The starting design is an 87-residue minibinder that rests its second and third helices against a largely helical patch of a DUF4242 domain-containing protein from Pseudomonas.

Target sequence: MKRYVIERHIPRAGQMNQAELAVAARHSHQVLKGLGGDIQWLHSYVTDDKLFCIYLAESPELIRRHAQISGFPADRITEVCNVLDAGHAAC

Starting binder sequence: GGAEEEAAEDRATREIMAELEREREEARPRLTPVYREMLRDLLEGAREVLEEQSSARGRLEVAQAARRLFYALLRQALRESERERRQ

Backbone model:
């Protein structure tokens, strides 16, 4: 599987309370269960008006299918080539 | 006091969830199968989140959040189902 960043424009996403986040996450998870093991949600970063969702998937088409069924937008889907972190700065 | 507030909050939660089930059933004939299943799963997931709450206020907040998401997704599902029918 490859890693993807999905950008979702959601007005006032950063103002969602814990109940809203929980319901939205559970909904996304239920849709993923129906799509099978070739797509997996890792986590999401919630900002003021945009989510950056990190997925593993066999293809971007599966990510688009998830968005279509769930109703959550997938405005841009970008394949991750590498992850650079503080561990790379250590010897 | 506190017991009366909790009972009222849990009654409101039950009323919200019953409202959503009625709206889902009423919309069912206008939806394609994939969107019928999606809305059913949305409410099932919301009930699971309700069960994770330790307080009546928390349960009510979940039900209110579920209602907001439900109507947003129902409107979209009806548009997509109608578009498919017009082809």
């Amino acid at each position: 599987m490859k890693r993807y960043v999905i950008e979702r424009h959601i007005p006032r996403a950063g103002q969602m309370n814990q109940a809203e986040l929980a319901v939205a996450a559970r909904h996304s998870h239920q849709v993923l269960k129906g799509l099978g093991g070739d797509i997996q949600w890792l986590h999401s970063y919630v900002t003021d008006d945009k989510l950056f969702c990190i997925y593993l998937a066999e293809s971007p088409e599966l990510i688009r299918r998830h968005a279509q069924i769930s109703g959550f937008p997938a405005d841009r889907i970008t394949e991750v080539c590498n992850v650079l972190d503080a561990g790379h700065a250590a010897c | 006091g506190g017991a009366e507030e909790e009972a009222a909050e849990d009654r409101a939660t039950r009323e919200i969830m019953a409202e959503l089930e009625r709206e889902r059933e009423e919309a069912r004939p206008r939806l394609t199968p994939v969107y019928r299943e999606m809305l059913r799963d949305l409410l099932e997931g919301a009930r699971e989140v309700l069960e994770e709450q330790s307080s009546a206020r928390g349960r009510l907040e979940v039900a209110q959040a579920a209602r907001r998401l439900f109507y947003a997704l129902l409107r979209q599902a009806l548009r997509e189902s109608e578009r498919e029918r017009r082809q």

The binder's helix 2 lies across target Ala22, Arg26, His27 and Ile69, while helix 3 meets target Ala19, Glu20, Val23, His27 and Gly71. All structures and binding effects here are model predictions, so experiments might show something different. Each trial makes a substitution in the running best, initially the starting binder.

Q: Binder Leu69, on helix 3, sits against target Val23 and His27. What does Leu69Ala do?

A: Computed binding goes down. Alanine only grazes target Val23, and although binder Met38 picks up target Ser70, that probably cannot replace leucine's nonpolar bulk.

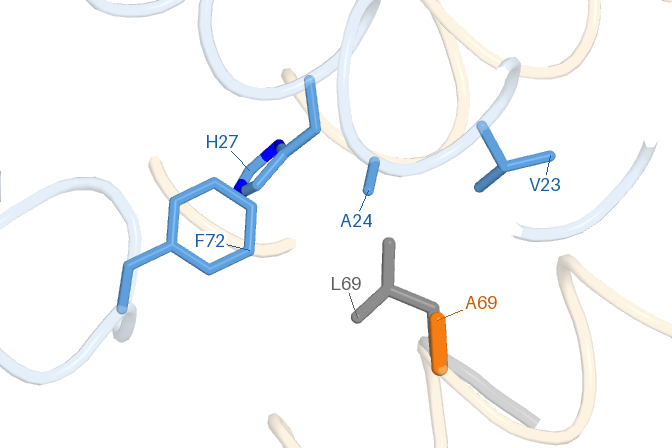
Leu69Ala, with the old side chain gray, the new one orange, and target Val23, Ala24, His27 and Phe72 blue. In every panel, a dashed line is a polar contact in that particular model; a bond that most other predictions lack is treated as absent in the text.

Q: On helix 2, binder Leu42 leans on target His27. How does Leu42Lys fare?

A: It is predicted to be severely damaging. No reliable bound arrangement emerges, perhaps because a charged side chain is costly to bury where leucine fits.

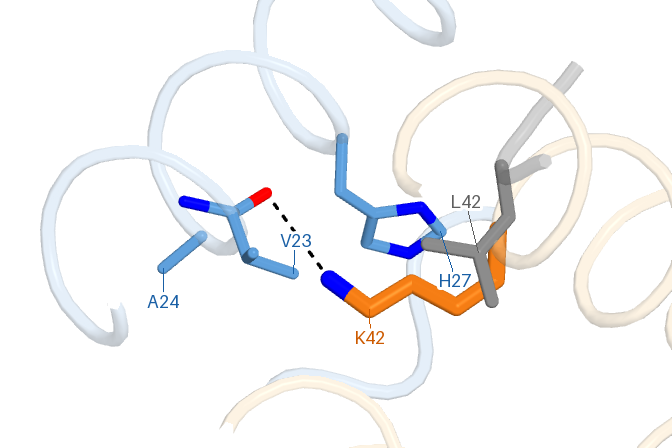
Leu42Lys beside target Val23, Ala24 and His27.

Q: Binder Glu52, on helix 2, forms a salt bridge with target Arg26. What follows from Glu52Arg?

A: The substitution is predicted to be damaging. The new arginine holds no lasting target contact, and the likely cost is exchanging an attractive charge pair for like charges.

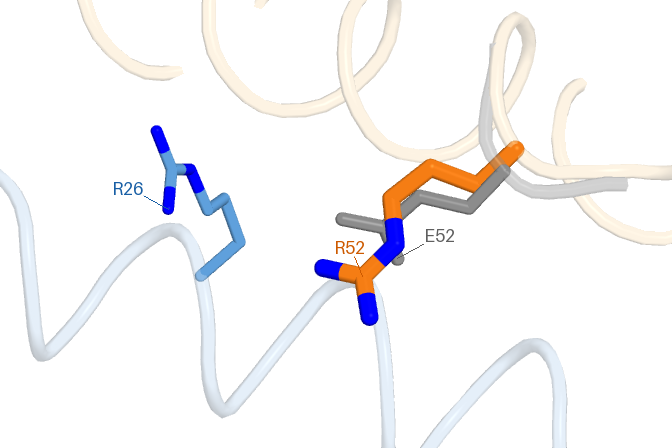
Glu52Arg and target Arg26.

Q: Binder Ala65, on helix 3, nestles against target Ala19 and Glu20. What happens with Ala65Ile?

A: Computed binding goes down sharply. The binder cannot be placed with confidence, suggesting that the branched side chain is too large for this close approach.

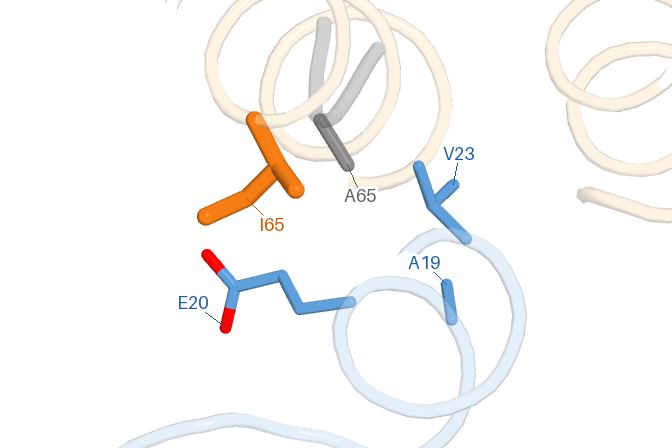
Ala65Ile near target Ala19, Glu20 and Val23.

Q: Binder Gly45, within helix 2, only brushes target Arg26 and Gln30. What is the effect of Gly45Ala?

A: Computed binding goes up, and this becomes the running best. Alanine settles against target Arg26 and His27. Elsewhere, binder Glu48 gains a hydrogen bond to target Gln30, while some packing shifts and binder Val34 loses target Ile69. The added methyl group plausibly fills a small gap and steadies the helix.

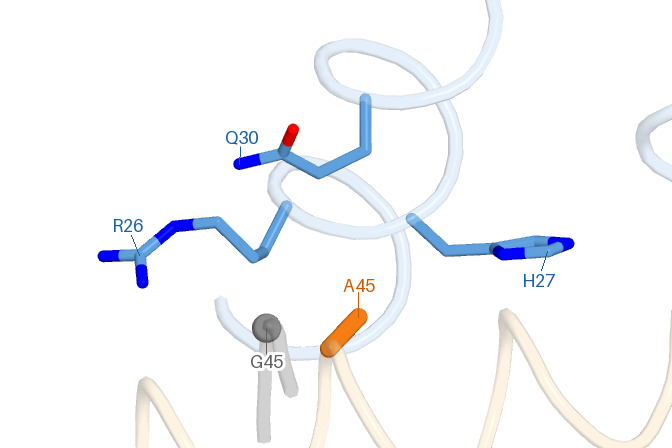
Gly45Ala with target Arg26, His27 and Gln30.

Q: Binder Ala65 still rests on target Ala19 and Glu20. How does Ala65Leu compare with the running best?

A: It is predicted to be highly damaging, and no dependable complex results. Leucine favors helices more than isoleucine does, so size is the likelier shared problem.

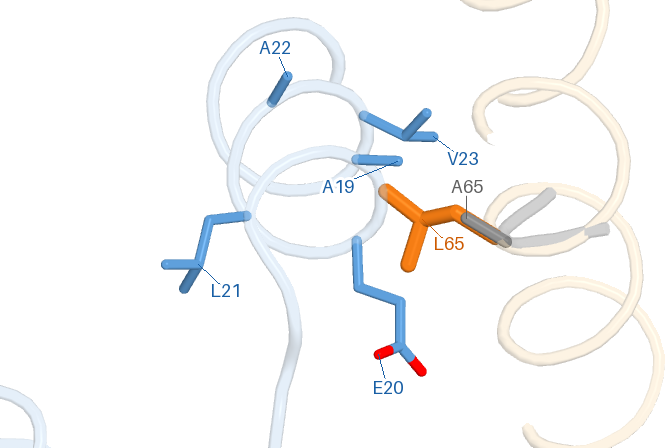
Ala65Leu, overlaid on the earlier design's pose, with target Ala19 through Val23.

Q: Binder Glu61, on helix 3, scarcely reaches target Ala19. What does Glu61Trp bring?

A: Computed binding goes down steeply. Tryptophan has the same marginal contact with target Ala19, so the contacts do not explain the result.

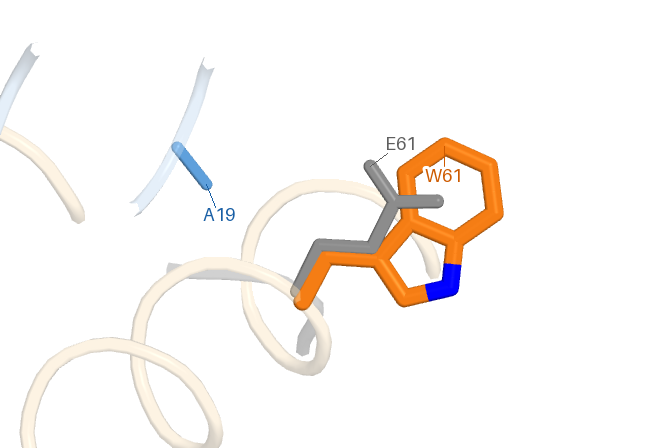
Glu61Trp near target Ala19.

Q: Binder Met38, on helix 2, lies against target Ile69 and Ser70. How does Met38Asn turn out?

A: This substitution is predicted to be strongly damaging. Yet asparagine hydrogen bonds to the backbone of both target residues and still touches target Ile69, which binder Val34 also regains. Possibly the shorter side chain covers too little surface to repay stripping water from its amide.

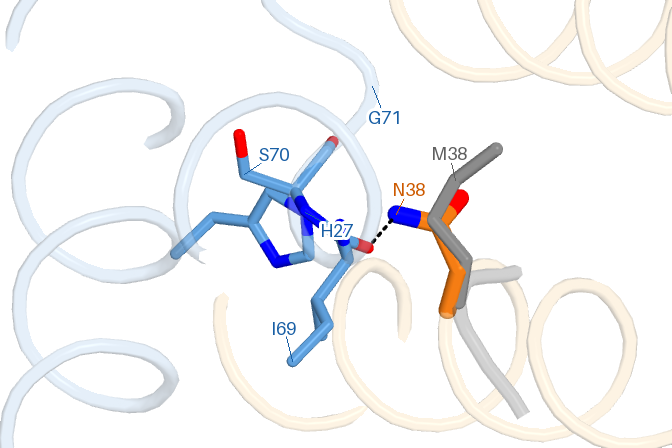
Met38Asn among target His27, Ile69, Ser70 and Gly71.

Q: Binder Asp41, on helix 2, makes only glancing contact with target His27. What comes of Asp41Tyr?

A: It is predicted to be advantageous and joins Gly45Ala in the running best. Tyrosine lies across target Gln30, Val31 and Ile69. Binder Val34 now meets target Gln68 and Ile69, and the backbone of binder Leu42 hydrogen bonds to target His27. The ring likely covers nonpolar surface that aspartate cannot reach.

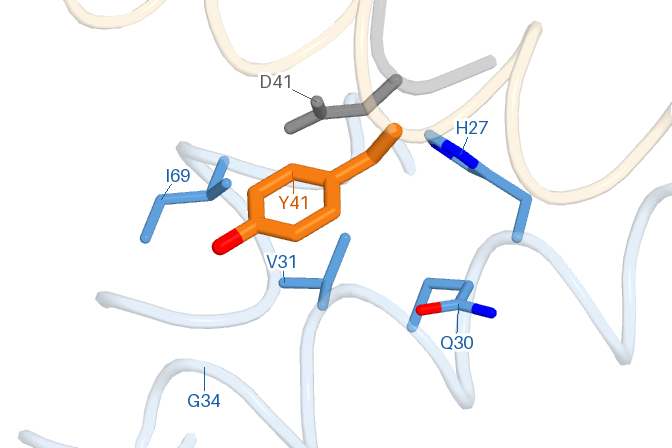
Asp41Tyr with target His27, Gln30, Val31 and Ile69.

Q: Binder Met38 now contacts target Ile69, Ser70 and Gly71. What does Met38Arg do?

A: Computed binding goes up, so the substitution is carried forward. Arginine keeps that packing and adds hydrogen bonds to the backbone of target Gln68 and Ile69. Since asparagine also bonds to the backbone, the benefit probably lies in combining a polar tip with a long, methionine-like stem.

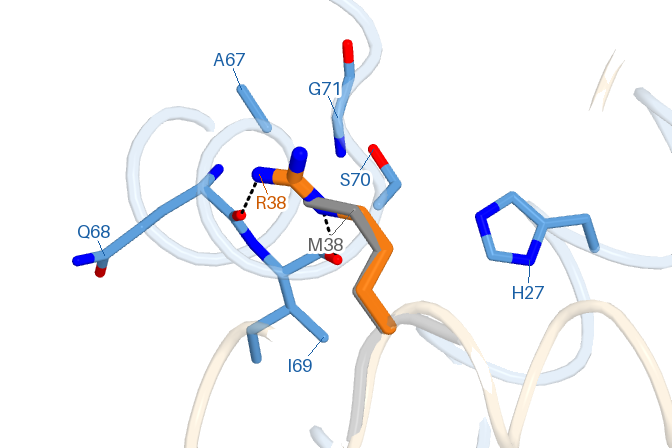
Met38Arg beside target His27 and Ala67 through Gly71.

Q: Binder Tyr41 spans target Gln30, Val31 and Ile69. How does Tyr41Lys fare?

A: Lysine is predicted to be damaging, and tyrosine stays. Of those partners only target Ile69 remains, and binder Val34 loses its packing. A slender, flexible chain seems a poor replacement for the broad ring.

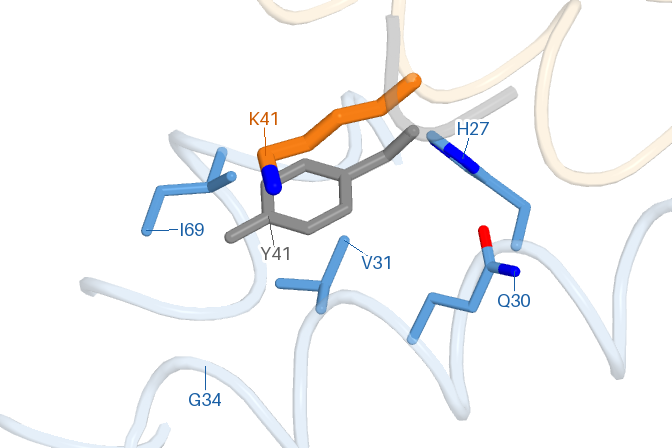
Tyr41Lys with target His27, Gln30, Val31 and Ile69.

Q: Binder Val34, on helix 2, touches target Gln68 and Ile69. What happens with Val34Ile?

A: It is predicted to be tolerated, with little change, and the running best keeps valine. Isoleucine has the same partners, so its extra carbon apparently adds little.

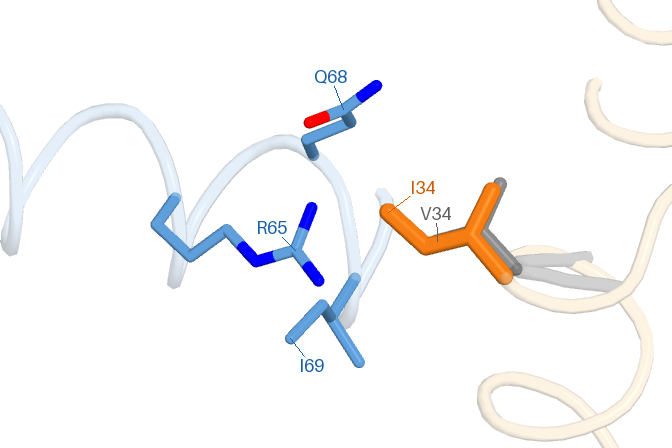
Val34Ile near target Arg65, Gln68 and Ile69.

Q: Binder Ala66, on helix 3, just skims target Val23. What is the effect of Ala66Ile?

A: Computed binding goes down. Isoleucine does press against target Val23, but binder Val49 loses target Ala22 and binder Leu69 loses target Ala24. The added bulk may prop neighboring surfaces apart.

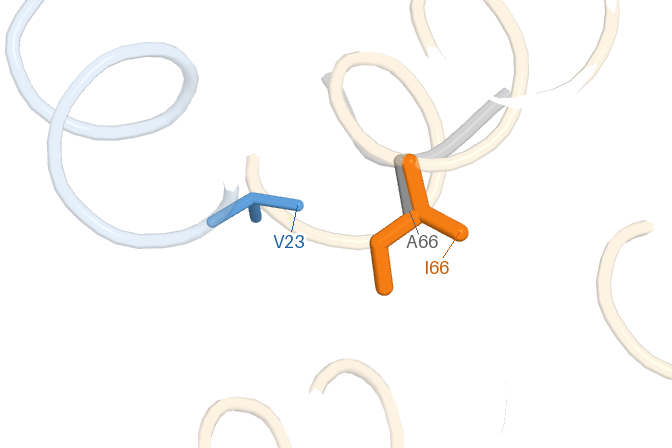
Ala66Ile and target Val23.

Q: Binder Glu44, on helix 2, lightly touches target Gln30. What follows from Glu44Gln?

A: Computed binding is about level, and the substitution is not kept. Glutamine hydrogen bonds to target Gln30, but this may merely replace similar bonds to water.

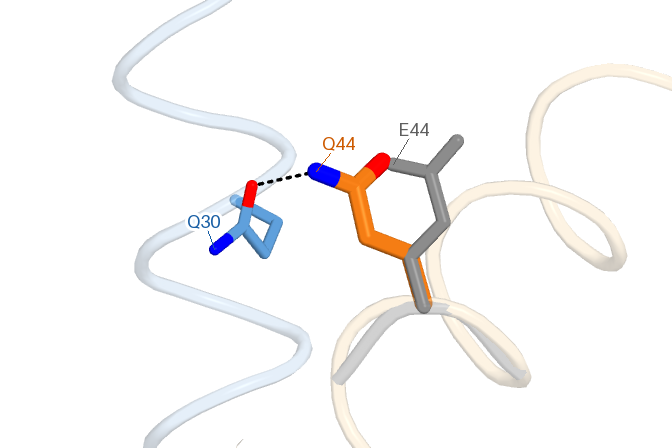
Glu44Gln and target Gln30.

Q: Binder Glu61 remains at the fringe of target Ala19. How does Glu61Asn turn out?

A: Asparagine is predicted to be tolerated, with no clear gain, so glutamate stays. Contact with target Ala19 is still faint. The charge seems dispensable, which hints that tryptophan's trouble is its bulk or nonpolar character.

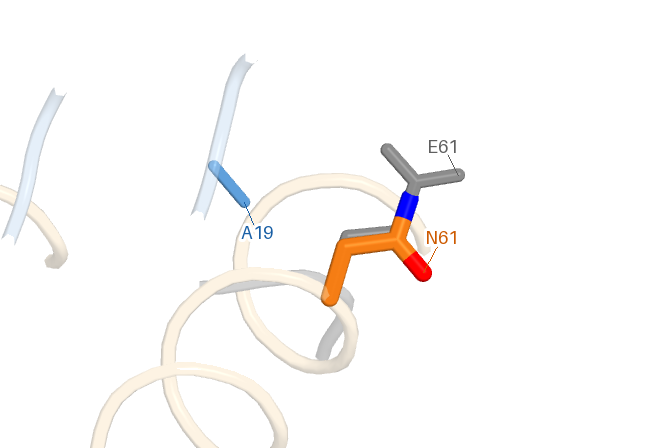
Glu61Asn near target Ala19.

Q: Binder Arg68, on helix 3, lies along target Glu20 and forms a salt bridge with it. What does Arg68Lys do?

A: Computed binding hardly moves, leaving the running best unchanged. Lysine gives up the packing but preserves the salt bridge, suggesting that positive charge matters most here.

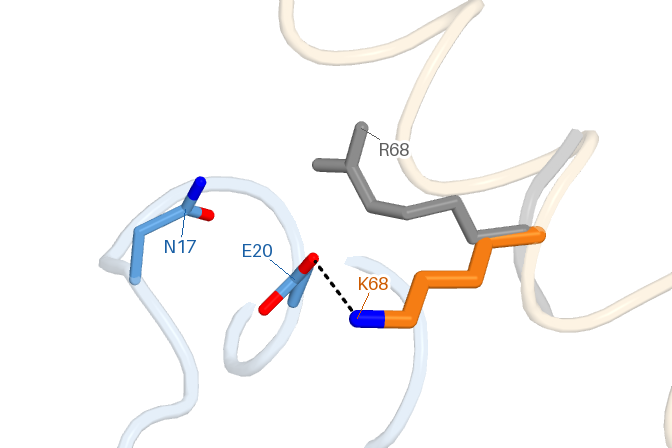
Arg68Lys with target Asn17 and Glu20.

Q: Binder Ala45 sits against target Arg26 and His27. What comes of Ala45Tyr?

A: It is predicted to be severely damaging, and alanine stays. The binder finds no convincing placement, probably because a gap that suits a methyl group cannot hold a ring.

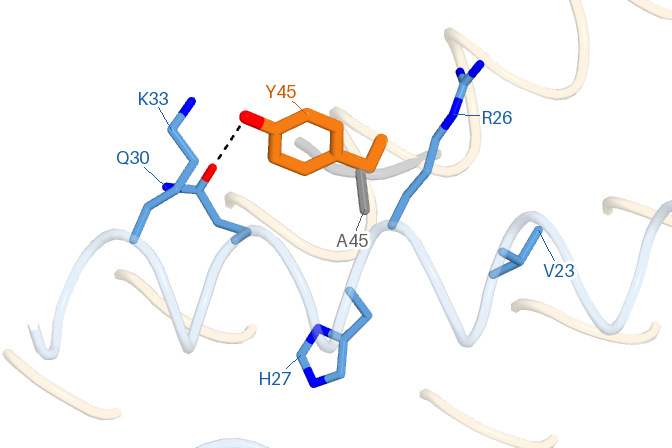
Ala45Tyr among target Val23, Arg26, His27, Gln30 and Lys33.

The best design overall is Met38Arg/Asp41Tyr/Gly45Ala. Its computed binding is far above that of the start, and its interface is predicted with confidence.

Final binder sequence: GGAEEEAAEDRATREIMAELEREREEARPRLTPVYRERLRYLLEAAREVLEEQSSARGRLEVAQAARRLFYALLRQALRESERERRQ

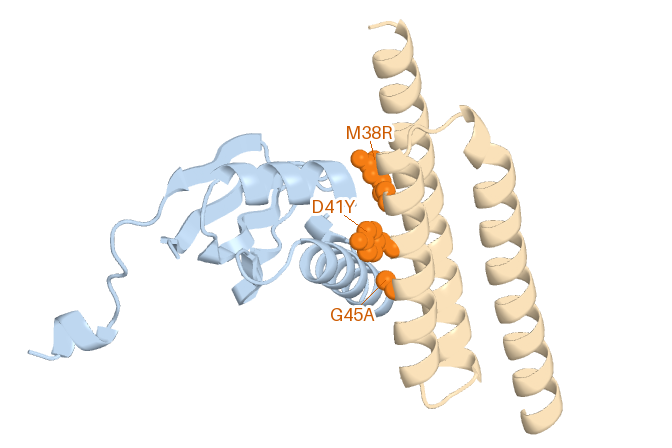
The final complex, with the target pale blue, the binder pale orange and the side chains of Met38Arg/Asp41Tyr/Gly45Ala as orange spheres.

For this target, the predictions favor a binder whose helix 2 offers a long hydrogen bond donor at position 38 for the backbone of target Gln68 and Ile69, an aromatic ring at 41 over target Gln30, Val31 and Ile69, and alanine at 45 against target Arg26 and His27. They also favor keeping leucine at binder positions 42 and 69, an acidic residue at 52 opposite target Arg26, and a basic one at 68 opposite target Glu20. Binder positions 34, 44 and 61 accept the modest changes tried.

The predictions argue against bulky side chains at binder positions 45, 65 and 66, tryptophan at 61, lysine at 41 or 42, asparagine at 38, alanine at 69 and a reversed charge at 52. An added contact appears to help only when the side chain also fits the space around it.